User: What is the target, and where does the nanobody sit on it?

Target sequence: MGKINTLVTSRVNDWLESTGVRQVALGQSLGISQPQISRRLKGQISWTLGDVEKLAELGALSTPLIDEGDDE

Starting nanobody: QVQLQESGGGLVQPGGSLRLSCAASGSDISGGVNGWYRQTPGNQRELVATIARNGFTDYADSLKGRFTISRENAENTVYLQMNSLKPEDTAIYYCKYVVVTRGGRILEYWGQGTQVTVSS

Computed backbone of the complex, before any changes:
């Protein structure tokens, strides 16, 4: 449980840094408040499955279940 | 490998408009996040706007209402519509593409830049 949450947090932090998307904007996209984003990023609460789905839609996470090929 | 080429820059009077284009080749850019940045001499590149994989957009606060980012998947091109231009908008504008691979690695690509000069 902690490993997956930690991985998602790490990927989201890297993605935010690379894209420049602000935490407030991420919250708007996920339908949660900025404090709820901040708490997830601090590891104080876990990402939900709904959060993960929306993160994938934004392009912040890959979805290996959809595509098994790996050209990297 | 992805290559990005900006165009549409030039000289324009204050209050005018320009539409920048960022044409991509080597890969379909619909799978990632596209962005526009700008830079003046001696300063860091400043984020202007982003458009996420699902079309969600975000803008620098100082530019709200004047600039619009869009993406045309059929043309593999990202646009920046700039209205009500001011002399302080003078900069080199760069497009950026960020994608997360199936293995979870982040890849970043930059264009070469296009000059926008707002001057009377």
């Amino acid at each position: 449980m902690g490993k997956i949450n930690t991985l998602v947090t790490s990927r989201v932090n890297d993605w935010l840094e690379s894209t420049g998307v602000r935490q407030v904007a991420l919250g708007q996209s996920l339908g949660i408040s900025q404090p709820q984003i901040s708490r997830r990023l601090k590891g104080q609460i876990s990402w939900t499955l709904g959060d993960v789905e929306k993160l994938a839609e934004l392009g912040a996470l890959s979805t290996p279940l959809i595509d098994e090929g790996d050209d990297e | 490998q992805v290559q990005l080429q900006e165009s549409g820059g030039g000289l324009v009077q204050p209050g005018g408009s320009l539409r920048l284009s960022c044409a991509a080749s080597g890969s379909d850019i619909s799978g990632g996040v596209n962005g526009w940045y700008r830079q003046t001499p001696g300063n860091q590149r400043e984020l202007v706007a982003t458009i996420a994989r699902n079309g969600f957009t975000d803008y620098a606060d100082s530019l709200k209402g004047r600039f619009t980012i869009s993406r045309e998947n059929a043309e593999n091109t990202v646009y920046l519509q700039m209205n009500s231009l001011k002399p302080e908008d003078t900069a080199i504008y760069y497009c950026k593409y960020v994608v997360v691979t199936r293995g979870g690695r982040i890849l970043e690509y930059w264009g070469q830049g296009t000059q926008v000069t707002v001057s009377s």

Reply: The target is a BetR N-terminal domain-containing transcription regulator from Boudabousia marimammalium, possibly just one domain of it. The site spans helices and a connecting loop between target Arg11 and Ser29, plus a helix end around Leu58 and the following loop, which runs into an acidic tail.

All structures and binding outcomes here are computed predictions, not measurements. Numbering is sequential along each chain, with no antibody scheme, and residues are the nanobody's unless marked as the target's.

User: Is aspartate in place of Asn54 an upgrade over the starting design?

Reply: No, it's a large predicted downgrade. In CDR2, Asn54 rests against target Glu57 and Leu58, sharing a backbone hydrogen bond with the glutamate. The variant has no reliable pose. Charge repulsion from that glutamate may be responsible, at least in this arrangement of the loop.

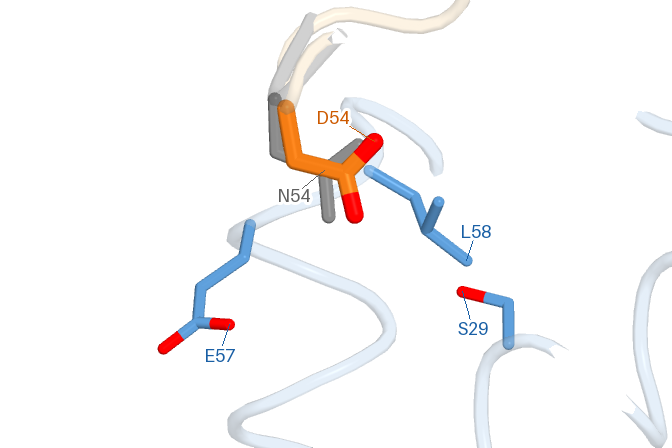
Aspartate (orange) in place of Asn54 (gray) is overlaid on the earlier pose, with target Ser29, Glu57 and Leu58 in blue. The close-ups each come from a single predicted structure, whose polar contacts are dashed; the description keeps to bonds found in a majority of the models.

User: What happens to binding with leucine in place of Asn54 and glutamate in place of Ile106?

Reply: It likely drops sharply, and no convincing complex is predicted. Ile106, in CDR3, lies against target Asp14, Trp15 and Ser18. Glutamate would bring like charges together there, though the leucine could also be at fault.

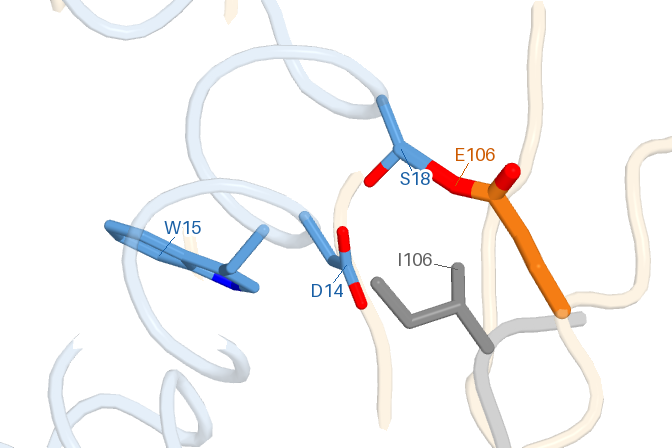
Glutamate in place of Ile106 appears with target Asp14, Trp15 and Ser18.

User: Up, down, or flat: binding with isoleucine in place of Val100 and alanine in place of Arg105?

Reply: Far down, by prediction. In CDR3, Val100 contacts target Ala60, while Arg105 only grazes target Glu72. Crowding or lost positive charge might matter, but the variant's placement is too uncertain to tell.

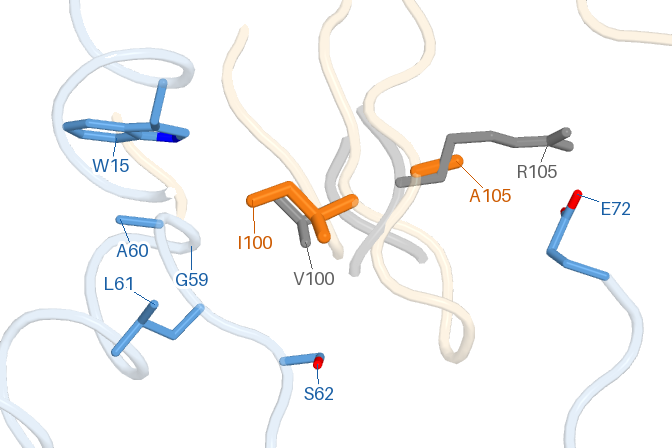
Isoleucine in place of Val100 and alanine in place of Arg105 are overlaid on the earlier pose near target Ala60 and Glu72.

User: Is histidine in place of Arg53, with leucine in place of Arg102, an upgrade?

Reply: No, it's a steep computed downgrade, with no dependable pose. Arg53 in CDR2 hydrogen-bonds to the backbone of target Ala56, and Arg102 in CDR3 forms a salt bridge with target Asp71. Removing both charges may weaken attraction to this acidic region.

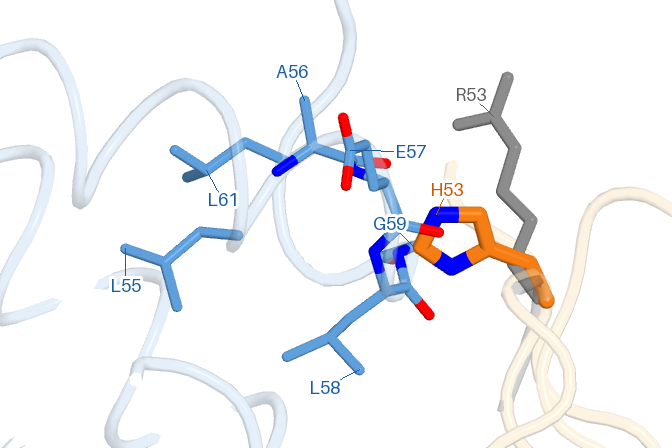
Histidine in place of Arg53 is overlaid on the earlier pose near target Ala56, Glu57 and Leu58.

User: What happens with glutamate in place of Asp58 and leucine in place of Val98?

Reply: Predicted binding falls a long way. Asp58 in CDR2 pairs with the charge of target Arg22, and Val98 in CDR3 meets target Ser18 and Thr19. Both swaps keep the chemistry but add length, so spacing may matter, although no trustworthy pose shows how.

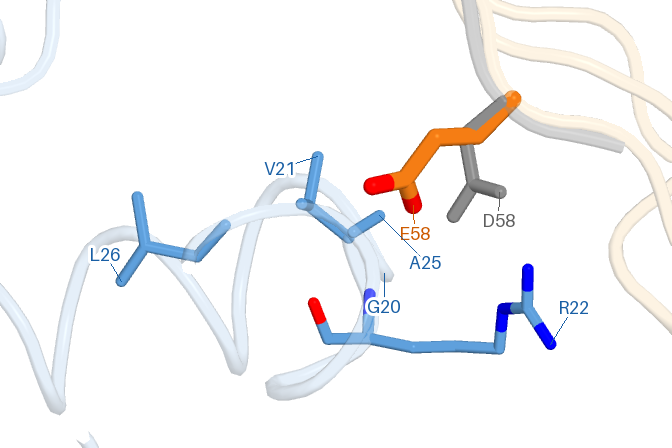
Glutamate in place of Asp58 is overlaid on the earlier pose near target Arg22 and Ala25.

User: Up, down, or flat with asparagine in place of Thr50 and tyrosine in place of Asp58?

Reply: Down heavily in the prediction, which settles on no clear pose. Thr50 in CDR2 merely brushes target Thr19 and Val21. Tyrosine cannot keep the salt bridge to target Arg22, a plausible cost that this trial doesn't isolate.

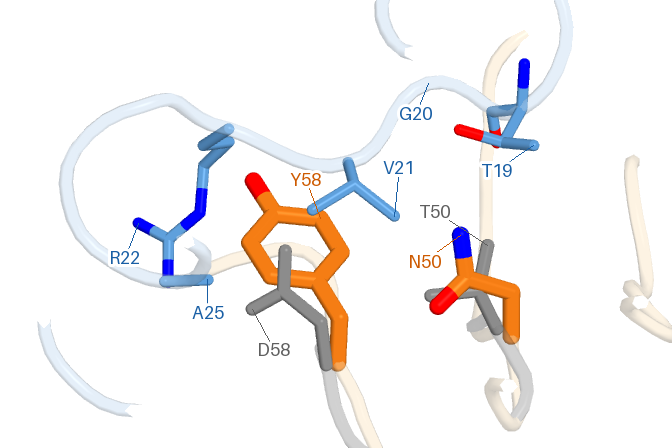
Asparagine in place of Thr50 and tyrosine in place of Asp58 are overlaid on the earlier pose near target Thr19, Val21 and Arg22.

User: Is isoleucine in place of Val33 an upgrade?

Reply: No, it's a major predicted downgrade. Val33 in CDR1 nestles against target Trp15 and Thr19. With just one added carbon, the nanobody can't be placed reliably, which suggests little spare room.

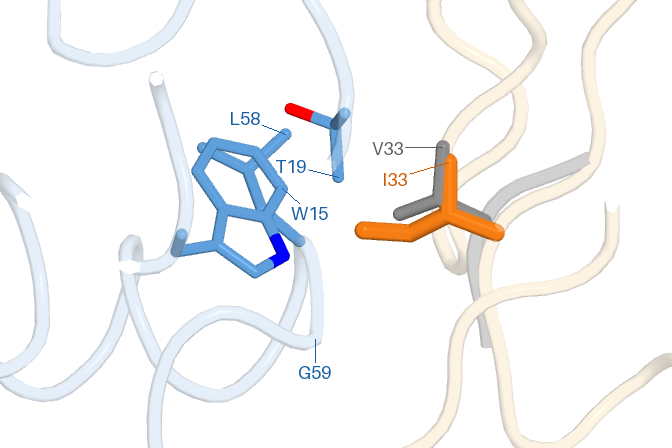
Isoleucine in place of Val33 is overlaid on the earlier pose near target Trp15 and Thr19.

User: What happens with methionine in place of Asn54?

Reply: Binding is expected to fall steeply, and no credible pose emerges. The spot beside target Glu57 and Leu58 may prefer a short polar side chain to a long nonpolar one.

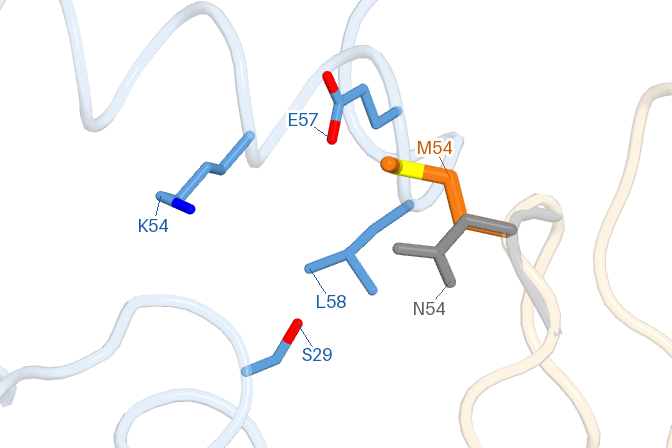
Methionine in place of Asn54 is overlaid on the earlier pose near target Ser29, Glu57 and Leu58.

User: Up, down, or flat with tryptophan in place of Arg53 and serine in place of Val100?

Reply: Far down, as modelled. Tryptophan puts a rigid ring where flexible arginine lies along target Glu57 to Gly59, and serine offers target Ala60 less nonpolar surface. Either could hurt, but the new contacts are unresolved.

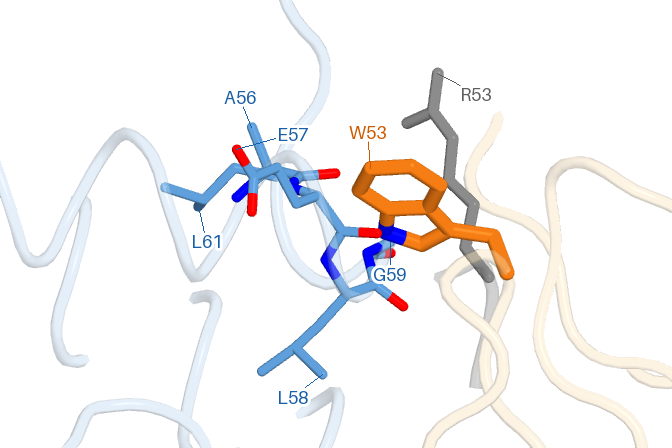
Tryptophan in place of Arg53 is overlaid on the earlier pose near target Glu57, Leu58 and Gly59.

User: Is valine in place of Phe56, with serine in place of Arg102, an upgrade?

Reply: Yes, it's a predicted upgrade, and both swaps carry forward. In CDR2, Phe56 touches target Ala25, Ser29 and Leu58, whereas the smaller valine meets target Ala25 and Gln28. Asn54 gains a hydrogen bond to target Ser29, and Tyr59's backbone gains one to target Arg22, so CDR2 may settle better without the ring.

Serine gives up the salt bridge to target Asp71 and only skims target Ser62. Tyr37, Ala52 and Arg53 also lose contacts. Neither swap can be credited separately.

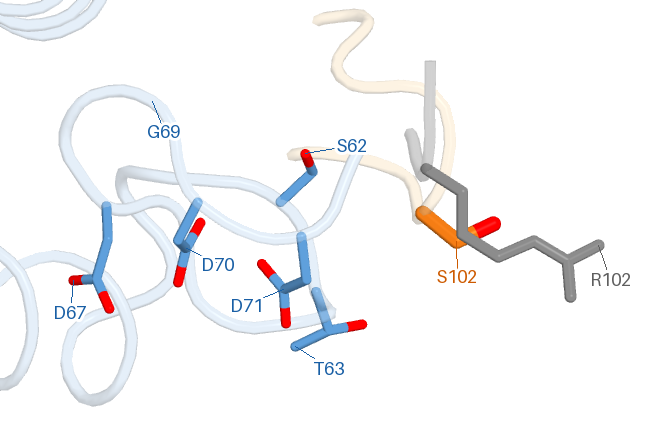
Serine in place of Arg102 appears with target Ser62, Asp70 and Asp71.

User: What happens with leucine in place of Ala52?

Reply: Predicted binding goes up, making this the best design so far. This CDR2 alanine has no lasting contact, while leucine reaches target Trp15, Val21 and Leu58. As the only swap, it earns the credit, probably by covering that hydrophobic patch.

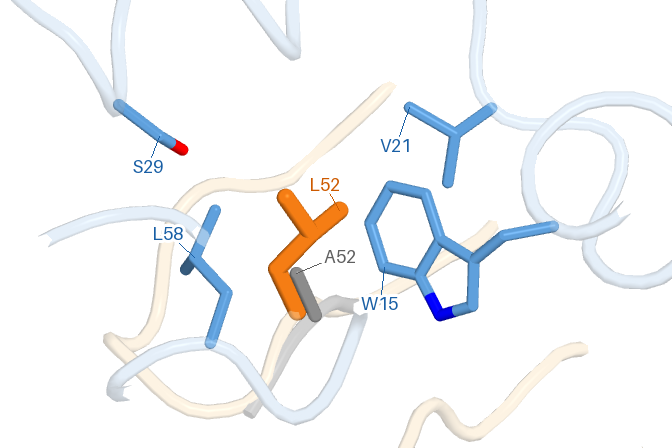
Leucine in place of Ala52 appears with target Trp15, Val21 and Leu58.

User: Up, down, or flat with tyrosine in place of Asp58 and asparagine in place of Ile106?

Reply: Down by a wide computed margin. Tyrosine hydrogen-bonds to target Ala25 and Ser29, and asparagine to target Asp14 and Ser18. However, position 58 loses its salt bridge to target Arg22, position 106 leaves target Trp15, and Leu52 slips off target Val21. The new hydrogen bonds apparently don't repay those losses.

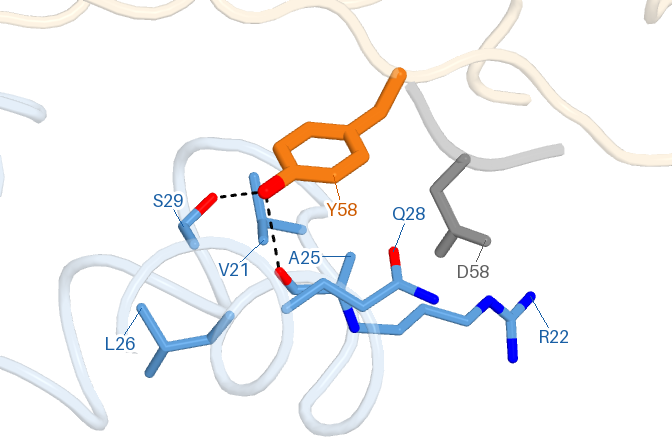
Tyrosine in place of Asp58 appears with target Arg22, Ala25 and Ser29.

User: Is valine in place of both Asn54 and Ile106 an upgrade over the best design so far?

Reply: No, it's a large predicted downgrade. Position 54 trades its hydrogen bond to target Ser29 and contact with target Leu58 for contact with target Glu57. Val106 still touches target Asp14 but misses target Trp15 and Ser18. Lost polarity at one position and lost reach at the other may both count.

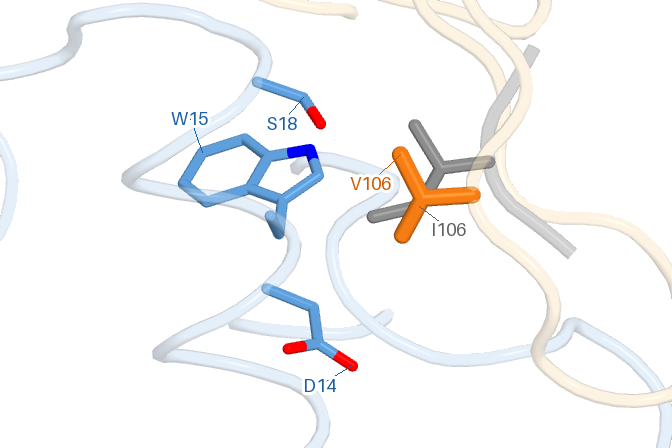
Valine in place of Ile106 appears with target Asp14, Trp15 and Ser18.

User: What happens with leucine in place of Gly31 and aspartate in place of Asn54?

Reply: Binding is predicted to rise, and both swaps are kept. Gly31 in CDR1 scarcely reaches target Gly59, but leucine lies against target Thr63, Leu65 and Ile66. Val99 and Val100 also gain contacts along that loop, while Asp54 preserves asparagine's contacts with target Ser29 and Leu58.

Aspartate alone fares badly in the starting design, so either its changed surroundings now accommodate it or leucine outweighs its cost. This trial can't separate those explanations.

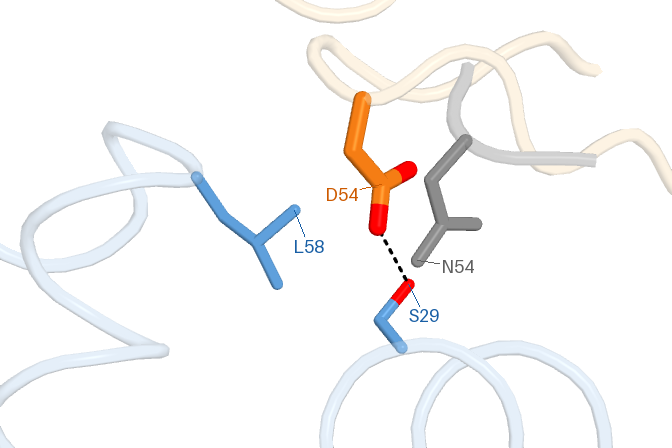
Aspartate in place of Asn54 appears with target Ser29 and Leu58.

User: Up, down, or flat with proline in place of Val98 and phenylalanine in place of Tyr109?

Reply: Sharply down, by prediction. Proline keeps contact with target Thr19 but not Ser18, and phenylalanine loses tyrosine's faint touch on target Asp70 and Asp71. Thr101 and Gly103 lose hydrogen bonds to target Glu68, perhaps because proline's constrained backbone reshapes CDR3.

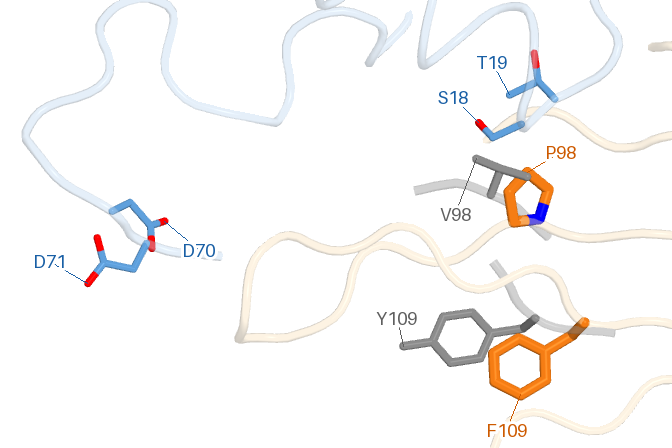
Proline in place of Val98 and phenylalanine in place of Tyr109 appear with target Ser18, Thr19, Asp70 and Asp71.

User: Is asparagine in place of Ser102, with methionine in place of Ile106, an upgrade?

Reply: No, it's a predicted downgrade. Ser102 now hydrogen-bonds to the backbone of target Thr63 and Ile66, whereas asparagine's backbone bonds to target Ser62 instead. Leu31 also loses its hold on that loop. Methionine keeps isoleucine's partners and adds target Arg11, so the lost loop contacts seem the likelier cause.

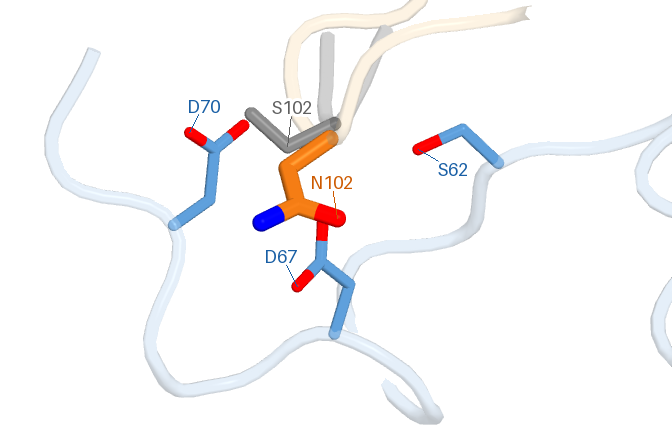
Asparagine in place of Ser102 appears with target Ser62, Asp67 and Asp70, the old binder overlaid on the new pose.

User: What happens with leucine in place of Arg53 and methionine in place of Lys96?

Reply: Expected binding drops greatly, with no reliable pose. Arg53 leans on target Leu58, and Lys96 in CDR3 hydrogen-bonds to the backbone of target Ser18. Methionine's side chain can't donate that bond, and losing both positive charges may also hurt against an acidic site.

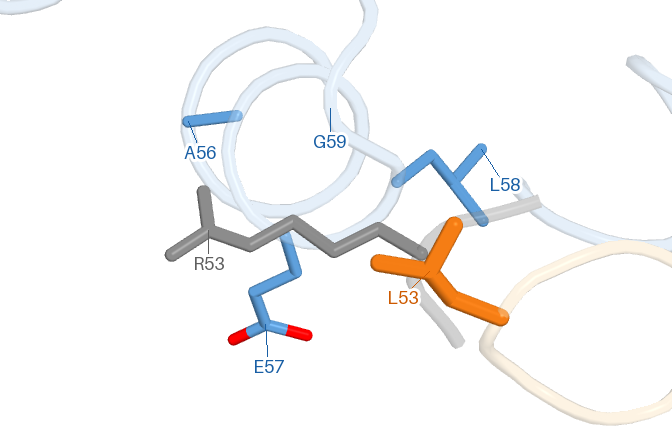
Leucine in place of Arg53 appears with target Glu57 and Leu58.

User: Which design is best overall?

Reply: It has leucine in place of Gly31 and Ala52, aspartate in place of Asn54, valine in place of Phe56 and serine in place of Arg102. Its predicted binding is far better than the starting design's, and its interface is modelled with confidence.

Final nanobody: QVQLQESGGGLVQPGGSLRLSCAASGSDISLGVNGWYRQTPGNQRELVATILRDGVTDYADSLKGRFTISRENAENTVYLQMNSLKPEDTAIYYCKYVVVTSGGRILEYWGQGTQVTVSS

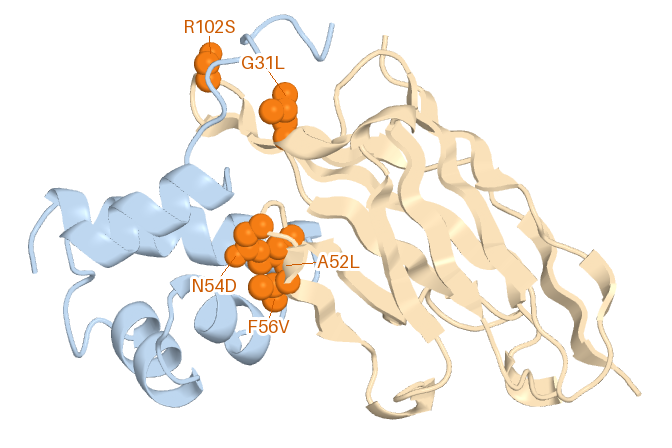
The whole final complex shows the target in pale blue and the nanobody in pale orange, with side chains that differ from the start as orange spheres.

User: What does this target want from a binder?

Reply: The predictions favor nonpolar cover for target Trp15 from Val33, Leu52 and Ile106, with Leu52 also reaching target Val21 and Leu58. They favor holding the target's loop around Thr63 and Ile66 through Leu31 and backbone hydrogen bonds from Val100 to Ser102. Around these patches, they favor Asp58 and framework Asp61 facing target Arg22, a short polar residue at 54 for target Ser29, a compact one at 56, and Lys96 bonding to target Ser18.

They argue against extra bulk at 33 and nonpolar side chains at 54. On the less certain evidence of paired swaps, they also discourage replacing Arg53, Asp58, Val98 or Val100, and making position 106 shorter or polar.